# A small helical binder against a SnoaL-like protein

The target was a SnoaL-like domain-containing protein from Actinomycetes, possibly a single domain of it. Its binding site combined an arginine-rich helix, neighbouring strands and exposed loops.

Target sequence: MTAPARTDAPLGTAGPARPASWQVQAEVQDFYARQMRLLDEGRAEEWAETFTEDGVFAQNVKPEPWRGRAEIAARMRVGLDRLAARPVTRRHWLGMLIVDEGEEPGTWRCRFYALVFEVPDGGDPRPHLSAPGEDLLVRGEDGRLRIRHRLVEHDGAV

Starting binder, 79 residues: DLEDVDFDALKDEDNFEEFLEYFFDVLLKEFGDEEEAQKEIDFLKKKGGYRNLRYYFYINSDFFSEDSQSEIVKFIKRR

Folding the sequences together gives this model.
Amino acid sequence: MTAPARTDAPLGTAGPARPASWQVQAEVQDFYARQMRLLDEGRAEEWAETFTEDGVFAQNVKPEPWRGRAEIAARMRVGLDRLAARPVTRRHWLGMLIVDEGEEPGTWRCRFYALVFEVPDGGDPRPHLSAPGEDLLVRGEDGRLRIRHRLVEHDGAV
Amino acid sequence: DLEDVDFDALKDEDNFEEFLEYFFDVLLKEFGDEEEAQKEIDFLKKKGGYRNLRYYFYINSDFFSEDSQSEIVKFIKRR
């Protein structure tokens, strides 16, 4: 199934939020920790597996969303390969999680702050980017969480 | 490098348009796809014009070769 036929409008917060159980909140925290490790280790294809097959990754610094796991993987692979050629380390941190029940059973809306640090070889840690984000998470038939829709809005973009 | 670039030189509409014409050729070389290159140019025109260029290059530079990055810096510095 392709991405929704409707617009790619940001995930809203309309209506009263219903917090997820503490067990789901802990599961989401663990999911993000593992996902960010995949990204930091340059494992683009495994990182893309954390999206559904029809997953969407939108950023306010790209002309269009990346649509589908294959495109998400391919595009992230380009960036990670070029990063690997530079003498720096990056660490992605997703935190300040607000995990609410989604509109459908087995779905959740998670809001987060993304912080990324860079450490040049032999240098000091420095901030690289700061961005709020929101995910629509779904539980697949295999019991695993995956991202169906991610929106990240970079604080530096005008 | 891109940190030293003064993007205010592109505040002038003629300079900005000239940069976009140049940058389209860079994108075409990098993407190998005219439609993809045009989408990027259209995006830059919509997102506040020259005011987004600094952050656009700051965050997206990893998607361009070092040669392309160097040429972009030289082009802007000549303004």

All structures and binding effects described here were computed, not measured. Each design was made from the running best, initially the starting binder, and compared with it. Edits always refer to binder residues.

## The loops around target V61

The first design combined I59T and F64Y. Binder I59 had packed against target V61, L129 and H154, while F64 shared a backbone hydrogen bond with target R82. Predicted affinity was lower. T59 lost L129, Y64 only grazed R82, and binder Y55 lost its hydrogen bond to H154. Either edit could have loosened the fit.

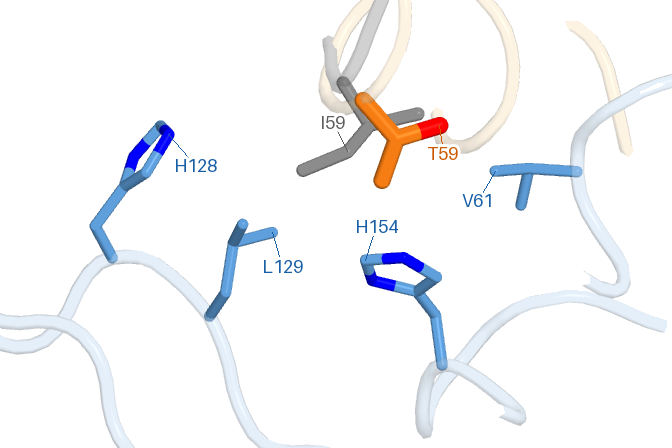
I59T beside target V61, H128, L129 and H154, with the old side chain gray, the new one orange and target residues blue. In every panel, a dashed line is a polar contact in that particular model; the text counts only contacts that most of the models share.

E30L, F43H and N52V came next. Binder E30 had formed a salt bridge with target R82, F43 had covered target V61, K62 and P63, and N52 had hydrogen-bonded to the target's V158 backbone. The design ranked far lower. No reliable pose emerged, perhaps because two polar contacts and a nonpolar cover were altered together.

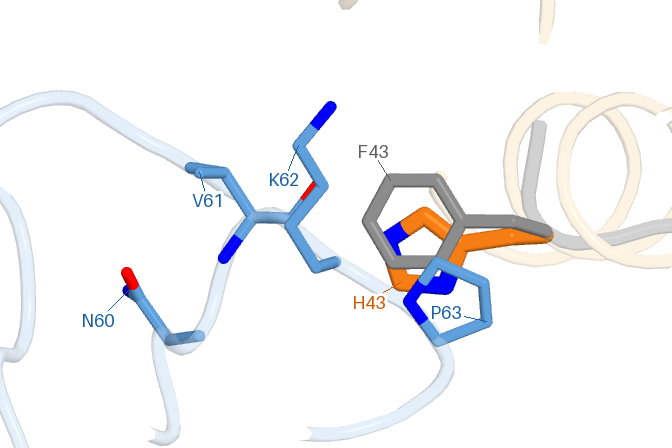
F43H with target N60, V61, K62 and P63.

Another design joined N52F, Y55Q, Y58R and F64Y. The binder's N52 had touched target V158, Y55 the target's V61, H154, G156 and A157, Y58 its H128, and F64 its R82. The combination was predicted to stabilize the complex and became the running best. F52 packed on target V61 and A157, Q55 hydrogen-bonded to the D155 backbone, R58 retained H128, and Y64 skimmed R82. Covering the nonpolar V61 with a phenyl ring plausibly helped, though the gain belonged to the set.

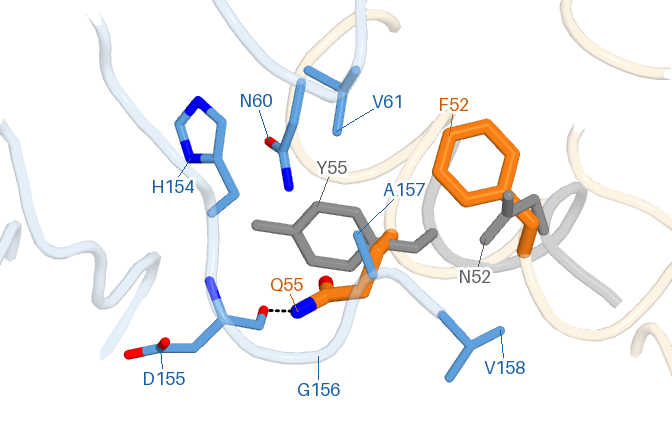
Y55Q and N52F with target N60, V61 and H154 through V158.

E36D, E40F and Q55R changed the binder's salt bridge to target R75, its packing on P63 and its hold on the D155–A157 loop, respectively. Predicted affinity fell sharply. F40 and R55 preserved their predecessors' contacts, but D36 had no stable partner. Aspartate, one methylene shorter than glutamate, may have fallen short of R75.

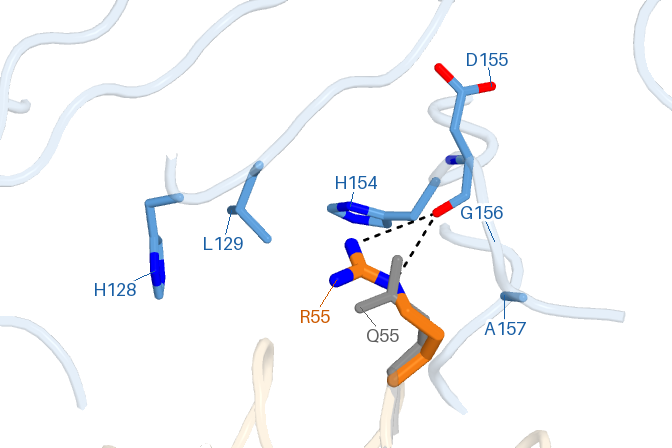
Q55R with target H128, L129 and H154 through A157.

## The H128 strand and the R82 helix

K39R, R51Q and R58F were tried together. Binder K39 had formed a salt bridge with target E64, R51 had no lasting contact, and R58 had packed on target H128 and hydrogen-bonded to its backbone. This design ranked lower. R39 touched E64 without the salt bridge, Q51 brushed target V158, and F58 added L129 but lost the hydrogen bond. The extra packing apparently did not repay the polar losses.

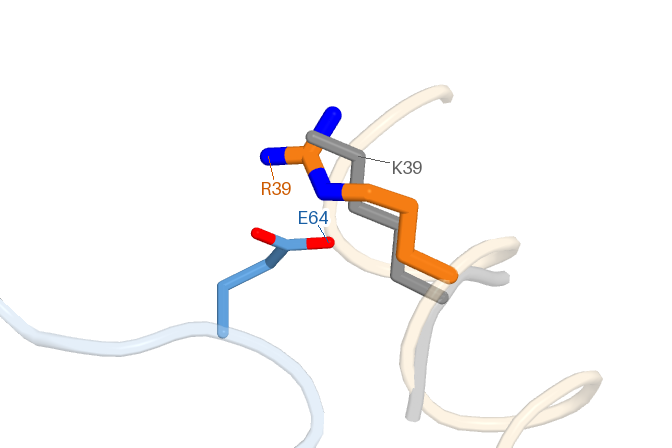
K39R beside target E64.

The next design carried R58Y, F63D and E66W. Binder R58 had held target H128, F63 had rested on target W66 and G79 with a backbone bond to R82, and E66 had grazed target R86. These edits were predicted to destabilize the complex. Y58 added contacts with H128 and L129, D63 traded ring packing for a salt bridge to target K62, and W66 of the binder found no partner. Binder F52 and Q55 each lost a loop contact, but no single cause could be assigned.

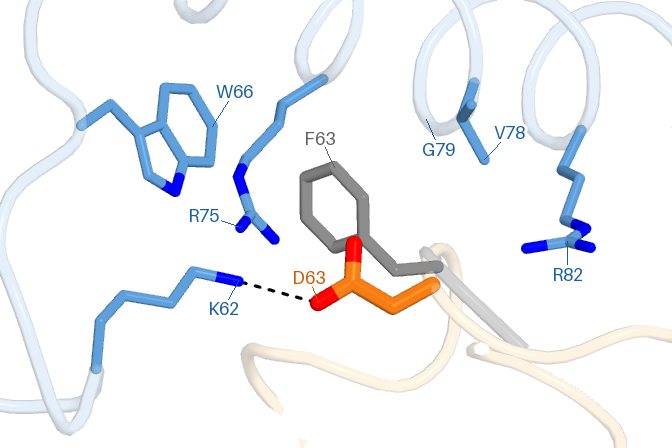
F63D with target K62, W66, R75, V78, G79 and R82.

E40I, R58F and F63W replaced the binder residues lying on target P63, on H128, and on W66 and G79. The ranking was essentially unchanged, and the running best stayed. W63 also reached target V78 and the R75 backbone, while I40 nearly left P63 and F58 lost the hydrogen bond. Gains and losses may have cancelled.

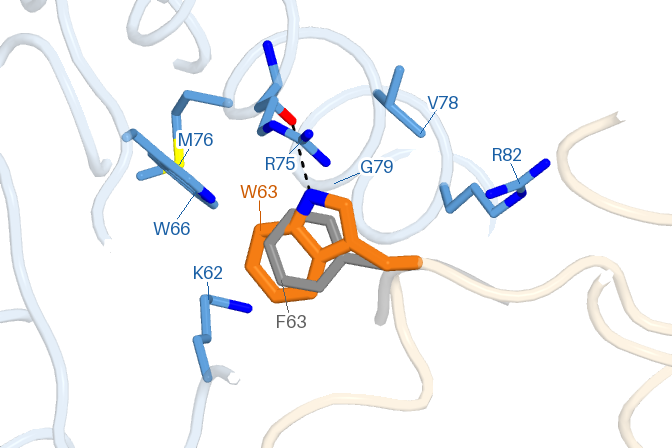
F63W with target K62, W66, R75, M76, V78, G79 and R82.

R58Y was then tested alone, replacing the arginine on target H128. Predicted affinity was lower. Tyrosine kept the backbone hydrogen bond, added one to the H128 side chain and packed on target L129, so the contacts did not explain the loss. Arginine's flexibility or charge may have suited this edge better.

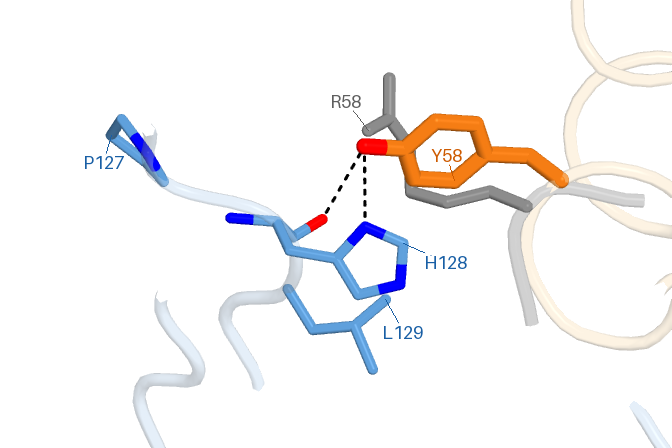
R58Y with target P127, H128 and L129.

## Binder helix 4 and the interface rim

I59V removed one carbon from the binder side chain packed against target V61, L129 and H154. The design ranked higher and became the running best. V59 kept V61 and H154, while binder R58 took over L129 and gained a hydrogen bond to the target's H128 side chain. The smaller residue probably let its neighbour settle closer.

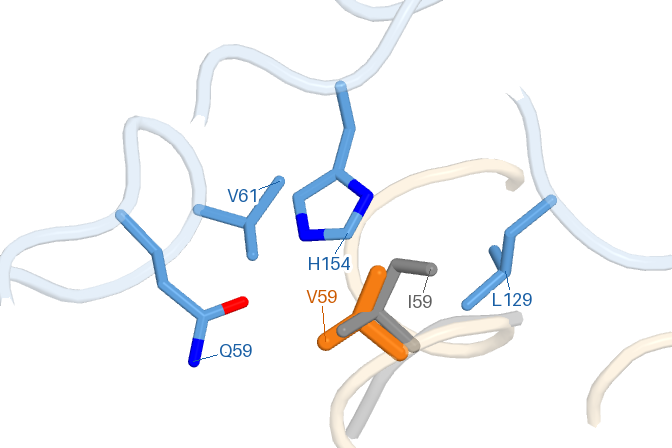
I59V with target Q59, V61, L129 and H154.

R78S altered a binder residue in helix 5 with no persistent target contact. Predicted affinity hardly moved, and the edit was not kept. S78 was likewise out of contact, consistent with a position outside the interface, although binder R58 lost its bond to the target's H128 side chain.

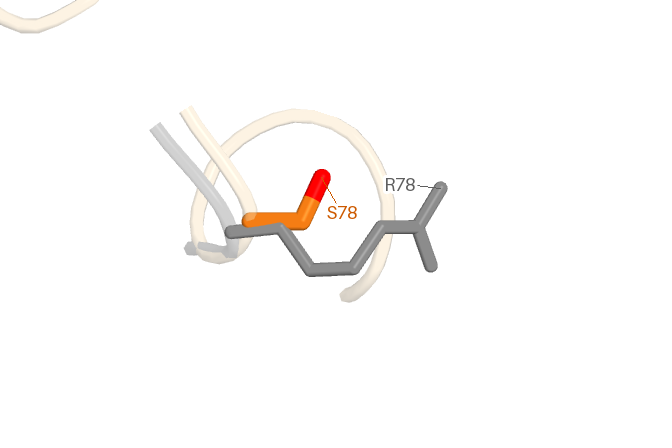
R78S, with no target residue near enough to be drawn.

R51E, Y56K and S65Y changed binder residues that had only brushed target V158, V61 and R82, respectively. The design ranked much lower. Its pose was too uncertain to assign contacts. The charge reversal, the lost ring or the added bulk may have disturbed docking or the binder's own fold.

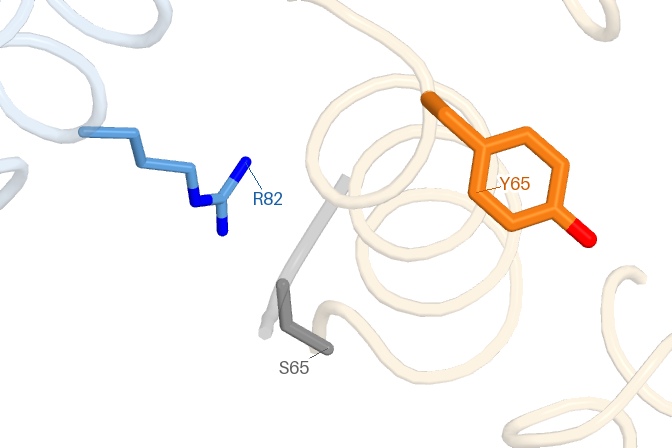
S65Y near target R82, with the variant laid onto the earlier design's pose.

F43D, Y64E and S65Y followed. Binder F43 had covered target V61 through P63, Y64 had shared a backbone bond with target R82, and S65 had skimmed that arginine. A large destabilization of the complex was predicted. Again there was no dependable pose. A carboxylate would be a poor cover for valine and proline, but S65Y had also appeared in the preceding design, leaving the cause open.

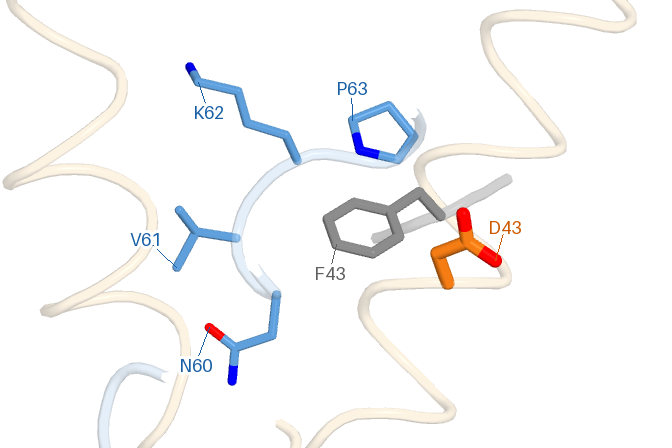
F43D with target N60, V61, K62 and P63.

E40K, F52Y and Y56Q were combined. The binder's E40 had packed on target P63, F52 on target V61 and A157, and Y56 lightly on V61. Predicted affinity was far lower. K40 made only glancing contacts, Y52 left V61 for A157 and V158, and Q56 touched V61 and bonded to the A157 backbone. Binder R58 lost target L129. Displacing the ring from V61 may have contributed.

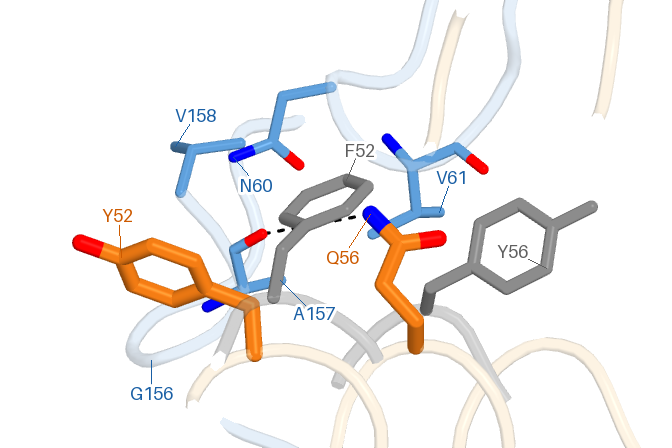
F52Y and Y56Q with target N60, V61, G156, A157 and V158.

V59M lengthened the binder side chain between target V61 and H154. This single edit was predicted to destabilize the complex strongly. M59 additionally reached target H128 and L129, but binder R58 lost L129 and its bond to the H128 side chain. Methionine appeared to crowd the space that valine had freed.

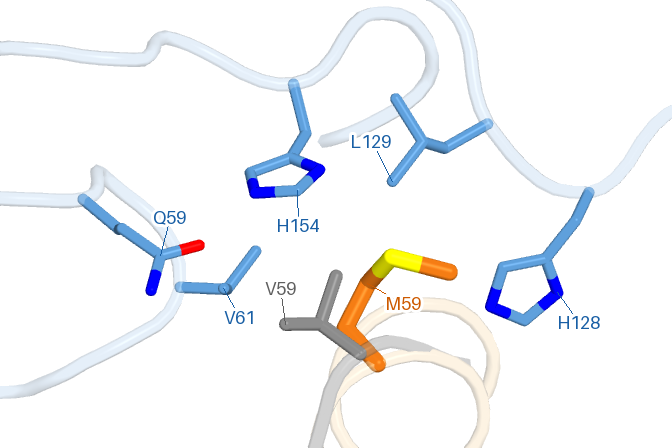
V59M with target Q59, V61, H128, L129 and H154.

E3Y, V59W and N60Y introduced aromatic rings. Binder E3 had paired with target R86 near the like-charged E118, V59 had touched target V61 and H154, and binder N60 had hydrogen-bonded to target K62 and the V61 backbone. The design ranked far lower. Y3, W59 and Y60 bonded to target E118, H154 and Q59, respectively, but the asparagine's bonds vanished and binder R58 stopped packing on the strand. Crowding was again a likely cause.

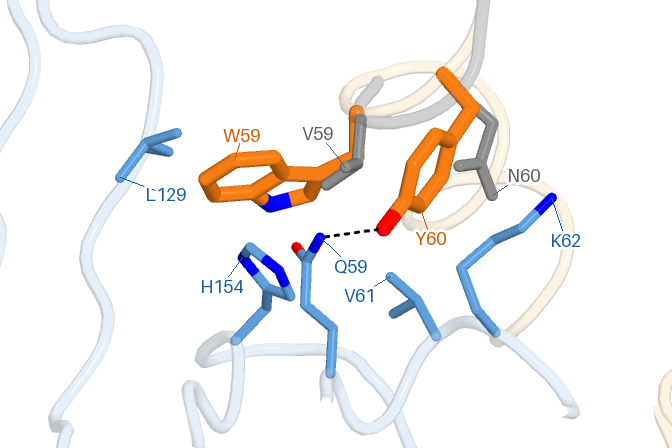
V59W and N60Y with target Q59, V61, K62, L129 and H154.

## The charged edge and adjoining loops

E3M, E40L and D62N removed acidic binder side chains. E3 had paired with target R86, E40 had packed on target P63, and D62 had bridged target R86 and R90. Predicted affinity was about the same, so the running best remained. M3 packed on target H128, L40 kept P63, and N62 bonded to the target's G79 backbone. These contacts, with relief of repulsion near target E118, may have offset the lost salt bridges.

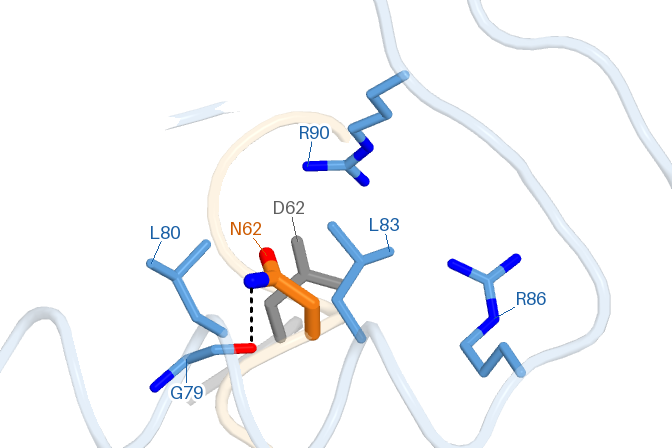
D62N with target G79, L80, L83, R86 and R90.

In E30D, V59S and F63D, the old binder residues had touched target R82 lightly, V61 and H154, and W66, G79 and R82, respectively. Together the edits were predicted to stabilize the complex, giving a new running best. D30 formed a backbone hydrogen bond with R82, S59 kept its packing and hydrogen-bonded to H154, and D63 paired with target K62. Small size and well-placed polarity probably outweighed the lost ring. F63D had earlier appeared in a lower-ranked design, but alongside R58Y, which was unfavourable alone.

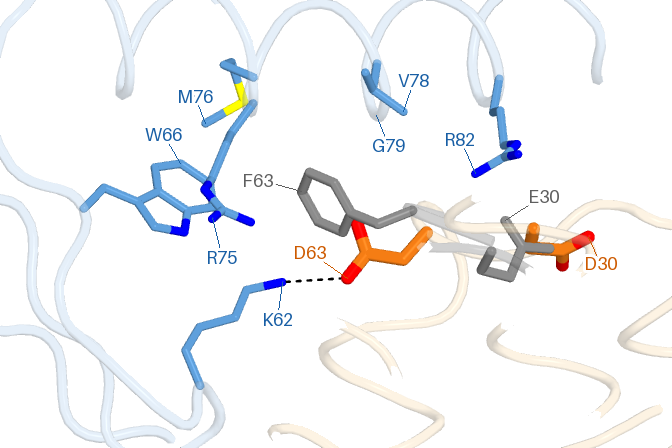
F63D and E30D with target K62, W66, R75, M76, V78, G79 and R82.

E40S and F52S shortened the binder residues that had packed on target P63 and on V61 and A157. This design ranked lower. S40 scarcely reached P63 and S52 had no regular contact, suggesting that serines left these nonpolar surfaces uncovered.

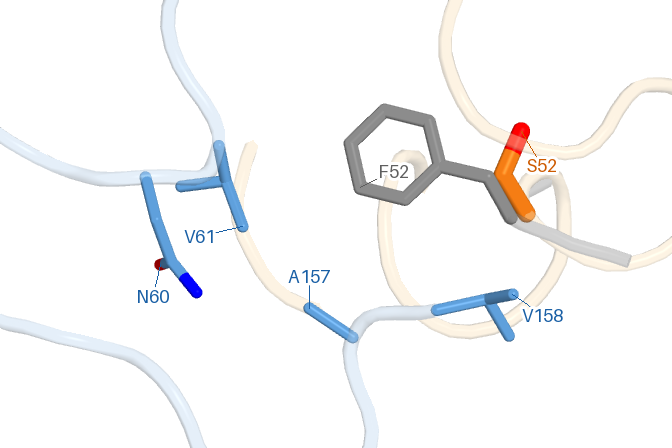
F52S with target N60, V61, A157 and V158.

F7Y and S61V changed binder F7, which had no steady contact, and S61, which had grazed target R90. Predicted affinity was higher, and both edits entered the running best. Y7 remained out of contact and the binder's new V61 only brushed target R86 and R90. The contacts offered little explanation, so the effect may have arisen within the binder.

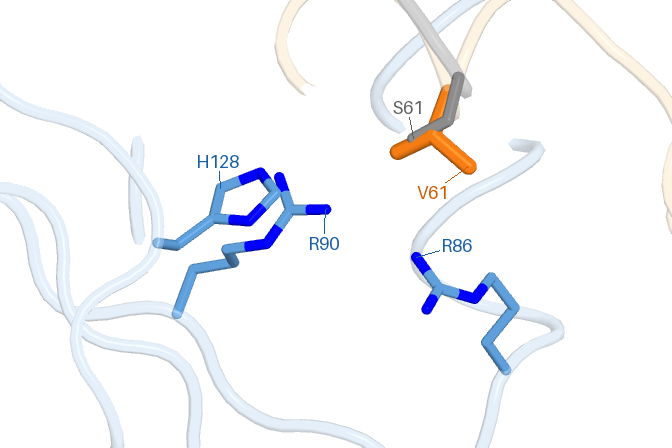
S61V with target R86, R90 and H128.

## The interface as a whole

That design was the best overall. It ranked far above the start, with a confidently predicted interface, and carried F7Y, E30D, N52F, Y55Q, Y58R, I59S, S61V, F63D and F64Y.

Final sequence: DLEDVDYDALKDEDNFEEFLEYFFDVLLKDFGDEEEAQKEIDFLKKKGGYRFLRQYFRSNVDDYSEDSQSEIVKFIKRR

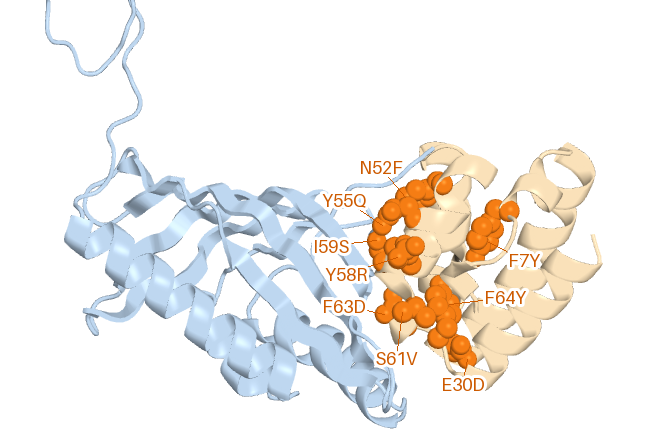
The final complex, with the target pale blue, the binder pale orange and side chains that differ from the start as orange spheres.

The predictions favoured nonpolar cover for the target's V61–P63 loop, supplied by binder F43 and F52, with binder N60 hydrogen-bonding alongside. Every design that replaced one of these residues ranked lower, though always with other edits present. Binder Q55 lay against target G156.

The clearest evidence came from single edits beside target H128, L129 and H154. Binder position 58 favoured arginine over tyrosine, and position 59 favoured valine over isoleucine or methionine. Serine also served at 59 in combination, although threonine, in an earlier background, belonged to a lower-ranked pair.

Around this centre, the best model matched charges: binder E36 with target R75, K39 with target E64, D62 with target R86 and R90, and D63 with target K62. Binder positions 62 and 63 also tolerated alternatives. The predictions argued against bulk at binder position 59, polar replacements for the rings covering target V61, and, less certainly, shortening binder E36 or changing its K39. Added contacts were a poor guide when they displaced a well-seated neighbour.